Scientist: The target is a sodium-dependent phosphate transporter from Streptococcus, possibly just one domain of it: MLTNILDSSRDLERIGDHTEALLNLTDYLQRKNVEFSDAALKELEEVYRQTSDFIKDALDSVENNDIEKARSLVERHEAINKIERVLRKTHIKRLNKGECSTQVGVNFIDIISHYTRVSDHAMNLAEKVFAEQI

The starting nanobody, numbered sequentially along its chain, is: QVQLQESGGGLVQAGGSLRLSCAASGTDFRIFESGWYRQAPGKEREFVATIDRDDDTDYADSVKGRFTISRDNAKNTVYLQMNSLKPEDTAVYYCAVLGVDADSPGYARTYWGQGTQVTVSS

This is the structural model for those sequences.
Amino acid sequence: MLTNILDSSRDLERIGDHTEALLNLTDYLQRKNVEFSDAALKELEEVYRQTSDFIKDALDSVENNDIEKARSLVERHEAINKIERVLRKTHIKRLNKGECSTQVGVNFIDIISHYTRVSDHAMNLAEKVFAEQI
Amino acid sequence: QVQLQESGGGLVQAGGSLRLSCAASGTDFRIFESGWYRQAPGKEREFVATIDRDDDTDYADSVKGRFTISRDNAKNTVYLQMNSLKPEDTAVYYCAVLGVDADSPGYARTYWGQGTQVTVSS
Repeated sequence: MLTNILDSSRDLERIGDHTEALLNLTDYLQRKNVEFSDAALKELEEVYRQTSDFIKDALDSVENNDIEKARSLVERHEAINKIERVLRKTHIKRLNKGECSTQVGVNFIDIISHYTRVSDHAMNLAEKVFAEQI
Repeated sequence: QVQLQESGGGLVQAGGSLRLSCAASGTDFRIFESGWYRQAPGKEREFVATIDRDDDTDYADSVKGRFTISRDNAKNTVYLQMNSLKPEDTAVYYCAVLGVDADSPGYARTYWGQGTQVTVSS
């Protein structure tokens, strides 16, 4: 019980750290006038929605001790991670082909990486709900 | 609700060709990647080919130069053109789509078809 509380506090701290990094990155991008394409913005919006809804559901599973909900998040987390890997691969290819600027491509990948870390930590929170059943 | 239907499988002699199709049906579906996987008897399902939203493709080494994946966004259909078929290509071929069904539940997931049999005789 104490170990789970300490691990959960660490996961919440990591989520906060990556959220702060995203805010700082967004501020930097605005100051540098970095513009993503409409397609890239739609991709970022979808990952944001999936990550935000995932965190909400993970926290709900912890708050309510909802073992079945927490267990259901495993497959969903895997799909989110697959989408993020596809988007990183796509943008690396665009960058290598010169189809986007270095600044656009690198920052897109960095944003996706922060989203990945947030959803990973949210999954860690949910795992504690059903792992005690083992 | 997204449903995937494969077609185009069958029996063919070695050296022959087949074209597989995978039609996706659903009201509102955002696709990030589509692909083909195959499973021979007694073996694990293995990657064959993928195509992303930029039409960038990736292939298993065993099929490079023989297979071509393509898509038609207007028809929500993914194709696998299989040329120079070998007996080793004999398997059930599965379509897979990584995406989000905006209608319900709106979560990211991989959708799988029911599979189509490809048999290559010597």

Colleague: All structures and changes in binding here are computed, and none is confirmed by measurement.

Scientist: The first round is E33F, in the binder's CDR1, where the glutamate rests against target V86. What happens?

Colleague: By the model, the variant is much less likely to bind. It has no reliable placement, perhaps because the ring is too bulky for this spot. The starting design remains the incumbent.

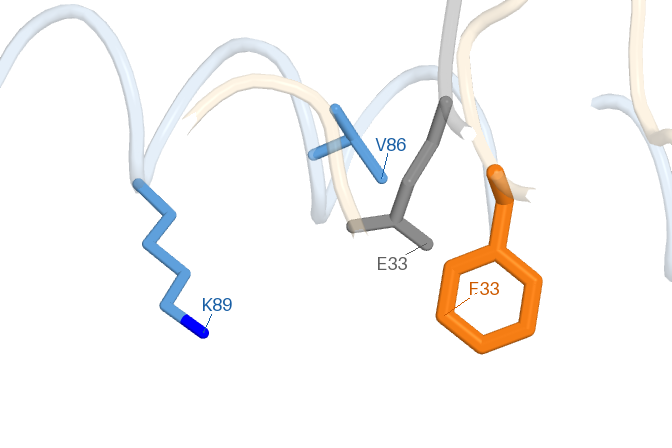
E33F near target V86 and K89, with the old side chain gray, the new one orange and target residues blue. Throughout, dashed lines are the polar contacts of just the one model drawn; the text counts only contacts that most of the models share.

Scientist: What about D52N/L98W/G106L/Y107I? In CDR2, D52 hydrogen-bonds to target T90. In CDR3, L98 lies against target K82 and I83, the G106 backbone bonds to Q50, and Y107 leans on R76.

Colleague: Binding becomes far less likely in the model, which finds no convincing arrangement. Tryptophan might crowd the target helix, but the four substitutions can't be separated.

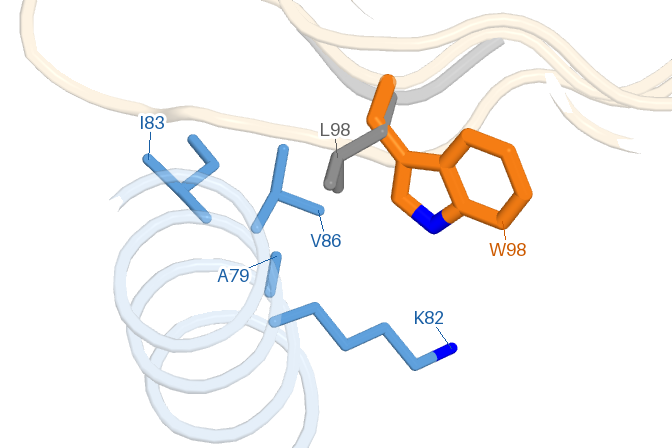
L98W overlaid on the earlier pose, beside target A79, K82, I83 and V86.

Scientist: D54N changes a CDR2 aspartate that forms a salt bridge with target R94. How does it fare?

Colleague: It is more likely to bind, by the model, and becomes the incumbent. N54 hydrogen-bonds to target T90 and the V86 backbone, and its own backbone bonds to K93. Binder D52 and D56 gain salt bridges to target K89. The neutral amide may let this acidic loop settle differently, repaying the lost charge pair.

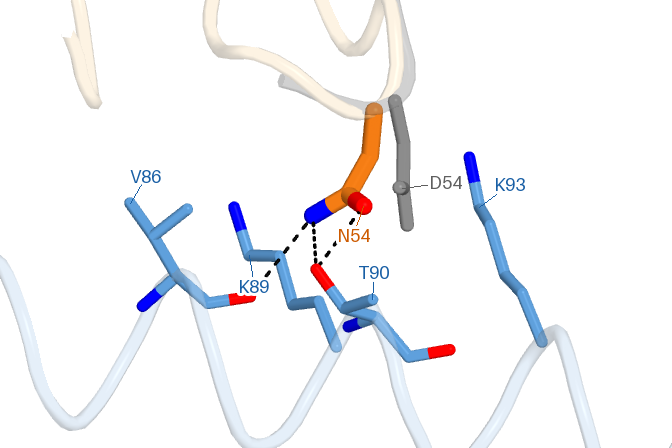
D54N with target V86, K89, T90 and K93.

Scientist: And G106K, where glycine's backbone bonds to target Q50?

Colleague: The model rates it less likely to bind, so it is dropped. The backbone bond survives, but lysine adds no contact, and binder A108 slips off target A79. The loop may shift a little, though the contacts offer no firm explanation.

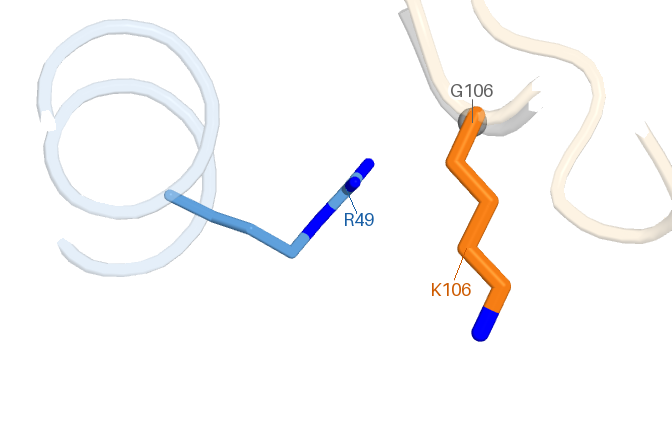
G106K near target R49.

Scientist: Next is R53L/V100I/G106K/Y107F. Binder R53 now touches target V86, V100 touches E46, G106 bonds to Q50, and Y107 rests on R76.

Colleague: This combination is predicted to be more likely to bind, and all four carry forward. L53, K106 and F107 keep those partners, while I100 reaches target Q50 and I83. Extra nonpolar contact plausibly helps, but no single substitution can take the credit, and G106K alone was unfavorable.

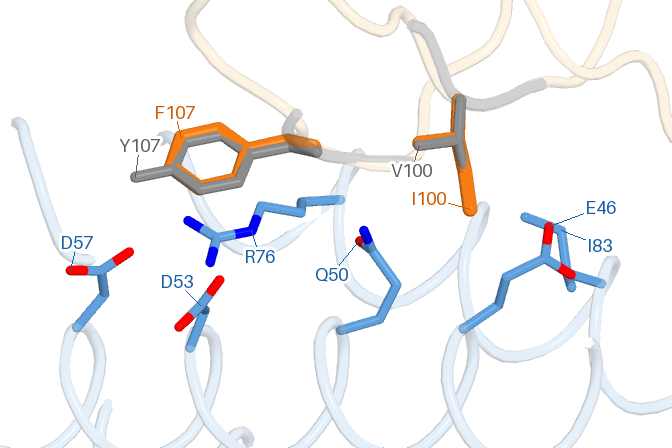
V100I and Y107F with target E46, Q50, R76 and I83.

Scientist: What does F32D do? That CDR1 ring sits on target I83 and L87.

Colleague: It leaves the nanobody far less likely to bind, by the model, with no dependable docking. Aspartate probably fails to cover that hydrophobic patch and brings a negative charge near target E46.

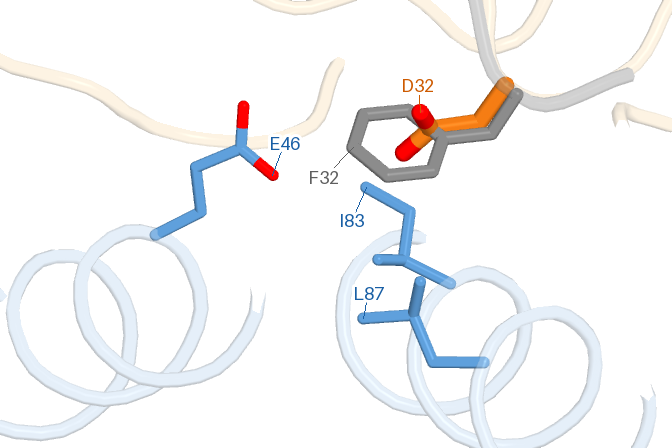
F32D overlaid on the earlier pose, with target E46, I83 and L87.

Scientist: R109G replaces a CDR3 arginine that only grazes target A79. What follows?

Colleague: The computed likelihood of binding falls sharply. The nanobody takes a different pose, with G109 brushing target D110. The old contact doesn't explain this; arginine may support a loop shape that flexible glycine can't hold.

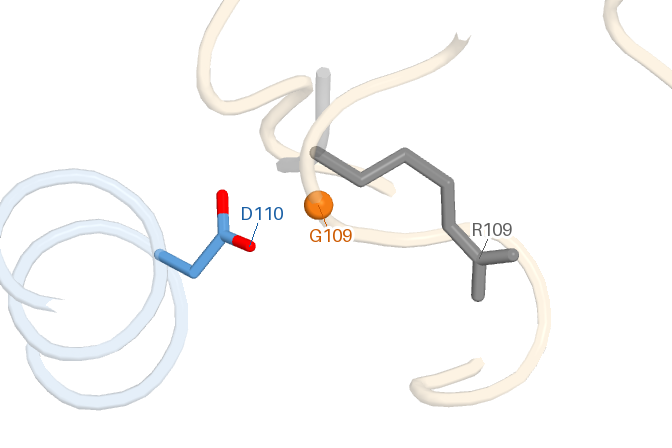
R109G with target D110.

Scientist: How about F32V, at the ring covering target I83 and L87?

Colleague: Much less likely to bind, the model says. Valine touches target I83 and V86 but misses L87, while binder I100 loses target Q50 and A108 loses A79. Being hydrophobic is apparently not enough without the ring's reach.

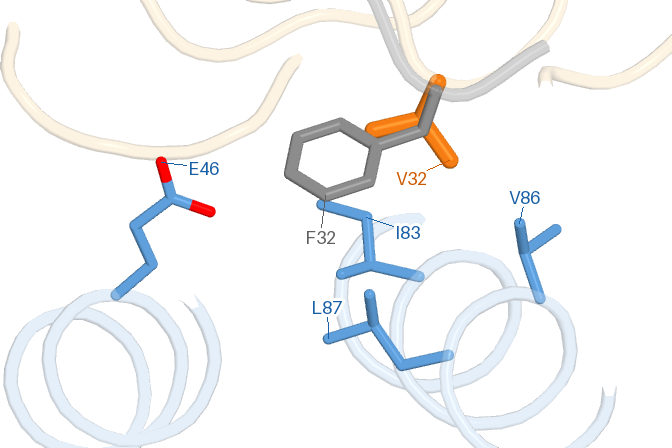
F32V with target I83, V86 and L87.

Scientist: Now N54Y. The asparagine lies against target T90 and K93 and hydrogen-bonds to both, as well as to V86.

Colleague: The model makes this one more likely to bind, and it takes over as incumbent. Y54 rests on target E43 and T90 and hydrogen-bonds to E43. Binder E33 regains target V86 and forms a salt bridge with K89. Tyrosine seems to span two helices, offering both a broad surface and a polar tip.

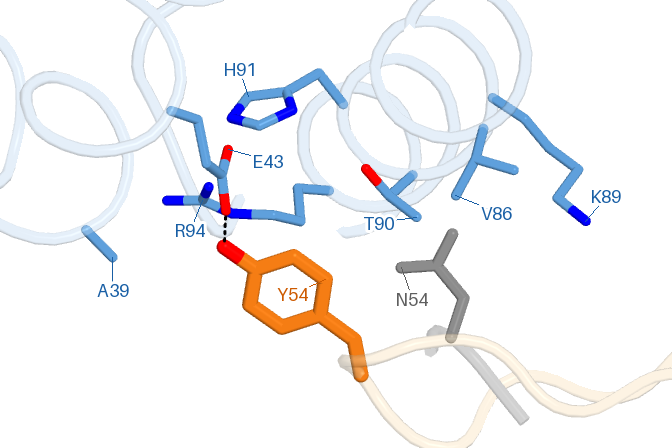
N54Y with target E43, V86, K89 and T90.

Scientist: Consider Y54L/D56E/G99Q/A108D. Y54 engages target E43 and T90, D56 touches K93, and G99 skims I83. A108 nestles against A79 and I80, its backbone bonded to Q50.

Colleague: Predicted binding is far less likely, and no trustworthy complex emerges. Leucine can't make tyrosine's hydrogen bond, and aspartate puts charge at a nonpolar contact, but any of the four could contribute.

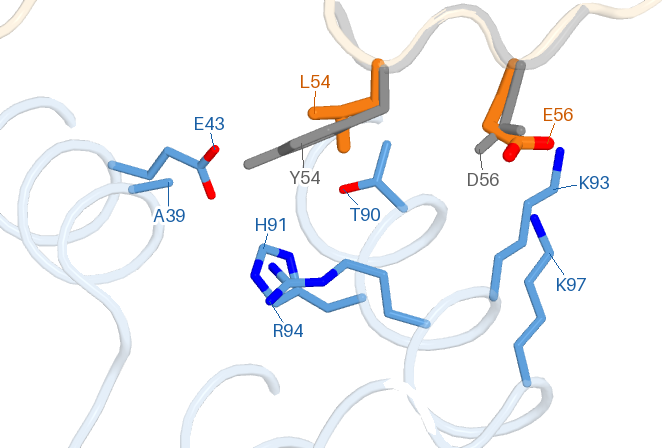
Y54L and D56E overlaid on the earlier pose, with target E43, T90, K93 and K97.

Scientist: And I100T, where isoleucine contacts target Q50 and I83?

Colleague: By the model, it is much less likely to bind and has no clear position on the target. Threonine is branched too, but smaller and polar. Valine served in earlier incumbents, so the hydroxyl is the likelier problem.

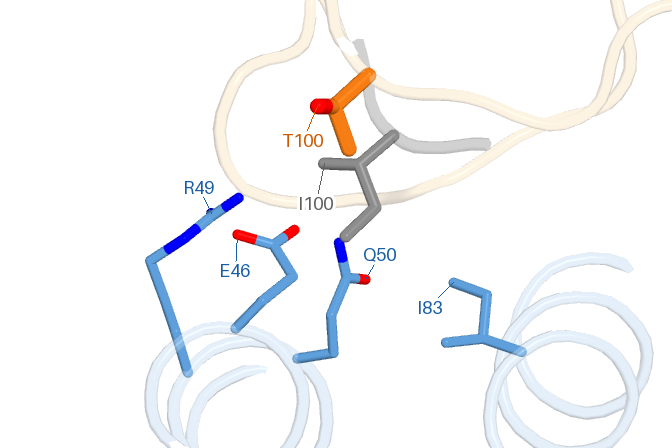
I100T with target E46, Q50 and I83.

Scientist: What of L53R/I100V/K106G/R109G? L53 lightly touches target E43, V86 and T90, I100 meets Q50 and I83, K106 bonds to Q50 through its backbone, and R109 grazes A79.

Colleague: The model finds binding far less likely. The nanobody relocates, with R53 hydrogen-bonding to target N81 and pairing with D120. Three substitutions restore starting residues, so suspicion falls on R109G, which also changed the pose by itself.

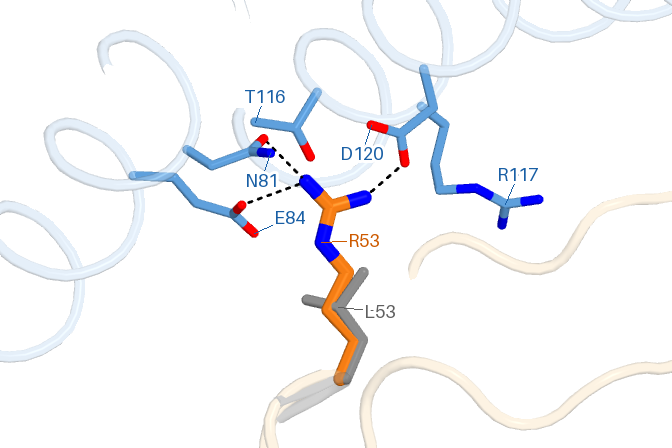
L53R with target N81, R117 and D120.

Scientist: L98F changes the leucine that fits against target A79, K82 and I83. What is the prediction?

Colleague: A design much less likely to bind, with no settled placement. The space probably suits leucine's shape better than a rigid ring, which would also fit the earlier variant containing tryptophan.

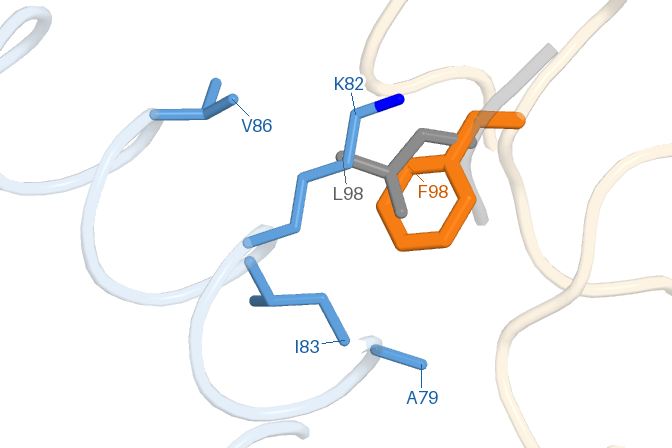
L98F with target A79, K82, I83 and V86.

Scientist: Then F32Y/I100T/F107Y/R109Y? F32 covers target I83 and L87, I100 meets Q50 and I83, F107 leans on R76, and R109 is just within reach of A79.

Colleague: Its chance of binding drops steeply in the model, and the docking is uncertain. I100T did that alone, so we learn little about the tyrosines.

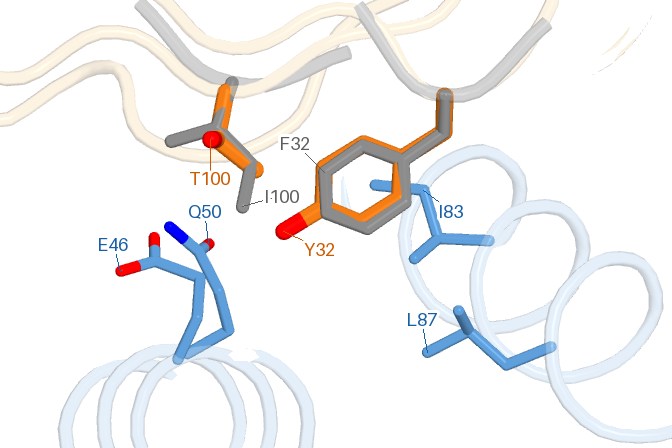
F32Y and I100T with target E46, Q50, I83 and L87.

Scientist: How does F32M/Y54F/D58Y/I100M do? F32 and I100 flank target I83, Y54 bonds to E43, and D58 forms a salt bridge with K89.

Colleague: It comes out far less likely to bind, and the model can't place it reliably. The substitutions remove a hydrogen-bonding hydroxyl and a paired charge while reshaping two hydrophobic contacts. Their separate costs are unknown.

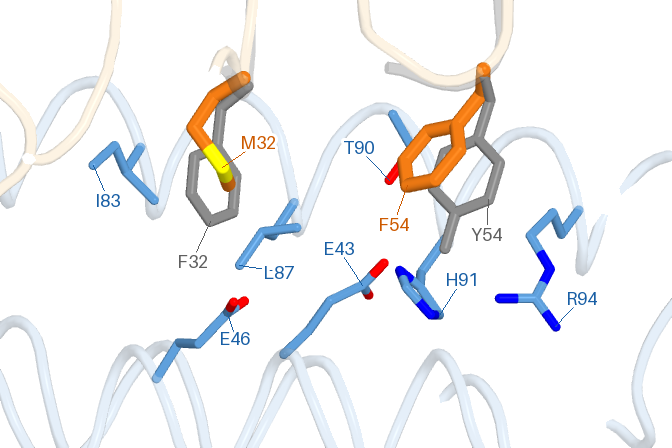
Y54F and F32M overlaid on the earlier pose, with target E43, I83, L87 and T90.

Scientist: Take E33A/D56Y/T57R/F107L. E33 touches target V86 and pairs with K89, D56 rests on K93, T57 brushes K93, and F107 contacts R76.

Colleague: The prediction is much less likely to bind, with no credible complex. Removing two acids and adding arginine near the target's lysines may spoil the charge match, though F107L could matter too.

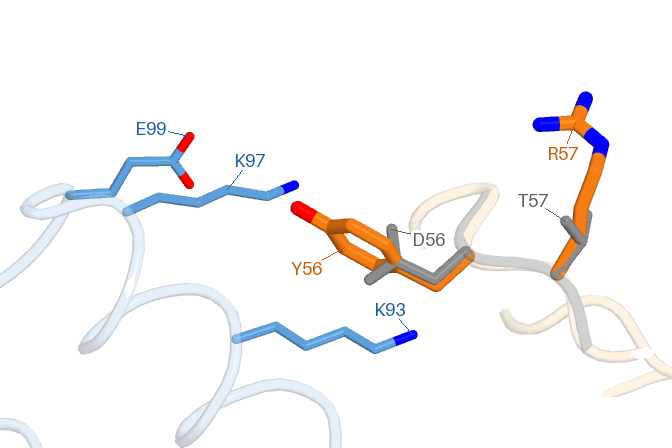
D56Y and T57R overlaid on the earlier pose, with target K93 and K97.

Scientist: What about F32H, in place of the phenylalanine on target I83 and L87?

Colleague: Histidine makes binding far less likely, by the model, and yields no reliable pose. It keeps a ring, but a smaller, polar one. Alongside aspartate and valine, this suggests the patch needs both size and hydrophobicity.

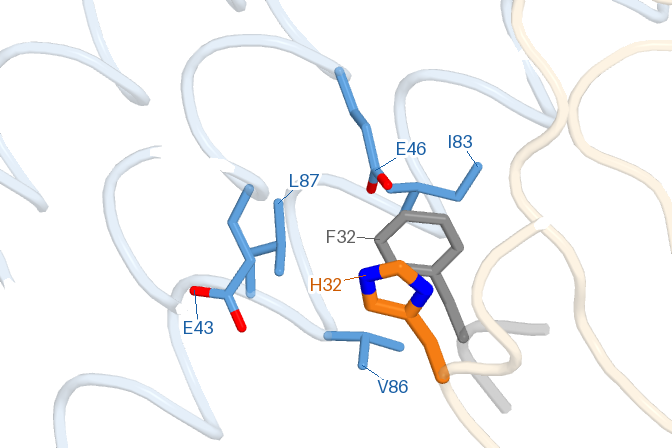
F32H with target E46, I83, V86 and L87.

Scientist: And Y54V, where tyrosine lies on target E43 and T90 and hydrogen-bonds to E43?

Colleague: The model judges it much less likely to bind. Valine touches target T90 and K93 but loses E43, and binder E33's salt bridge to target K89 disappears. It seems too short to bridge the helices and lacks the polar group that asparagine or tyrosine offers.

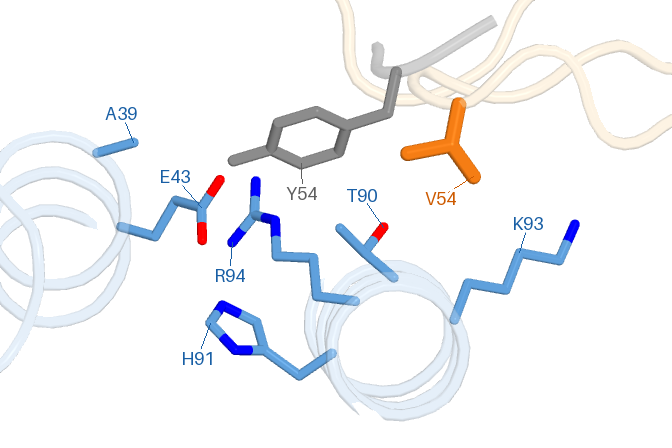
Y54V with target E43, T90 and K93.

Scientist: Which design is best overall?

Colleague: The incumbent carrying R53L/D54Y/V100I/G106K/Y107F, which by the model is far more likely to bind than the start and has a confidently predicted interface: QVQLQESGGGLVQAGGSLRLSCAASGTDFRIFESGWYRQAPGKEREFVATIDLYDDTDYADSVKGRFTISRDNAKNTVYLQMNSLKPEDTAVYYCAVLGIDADSPKFARTYWGQGTQVTVSS

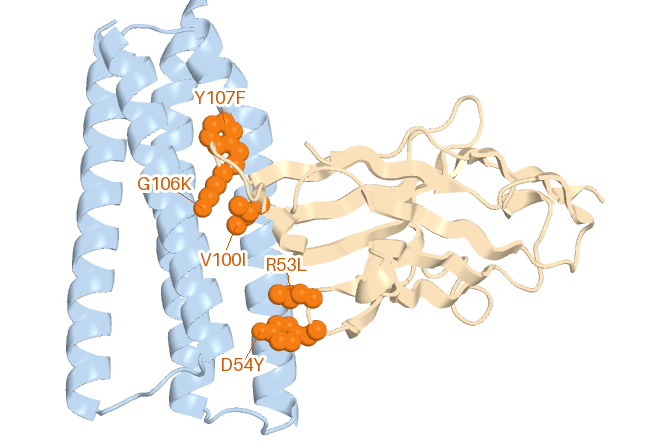
The final complex, with the target pale blue, the binder pale orange and side chains that differ from the start as orange spheres.

Scientist: So what does this target want from a binder?

Colleague: The predictions favor nonpolar cover around target I83 and L87, supplied by phenylalanine at binder position 32, leucine at 98 and isoleucine at 100. At 54 they favor tyrosine, reaching target E43 and T90.

Around that center, the best model pairs binder R30 with target E46, and binder E33 and D58 with target K89. The backbones of binder K106 and A108 bond to target Q50, and binder F107 rests on target R76, though these contacts are less directly tested.

The predictions argue against small or polar residues at binder position 32, threonine at 100, phenylalanine at 33 or 98, and valine at 54. They also disfavor glycine at 109, even though the arginine there hardly contacts the target.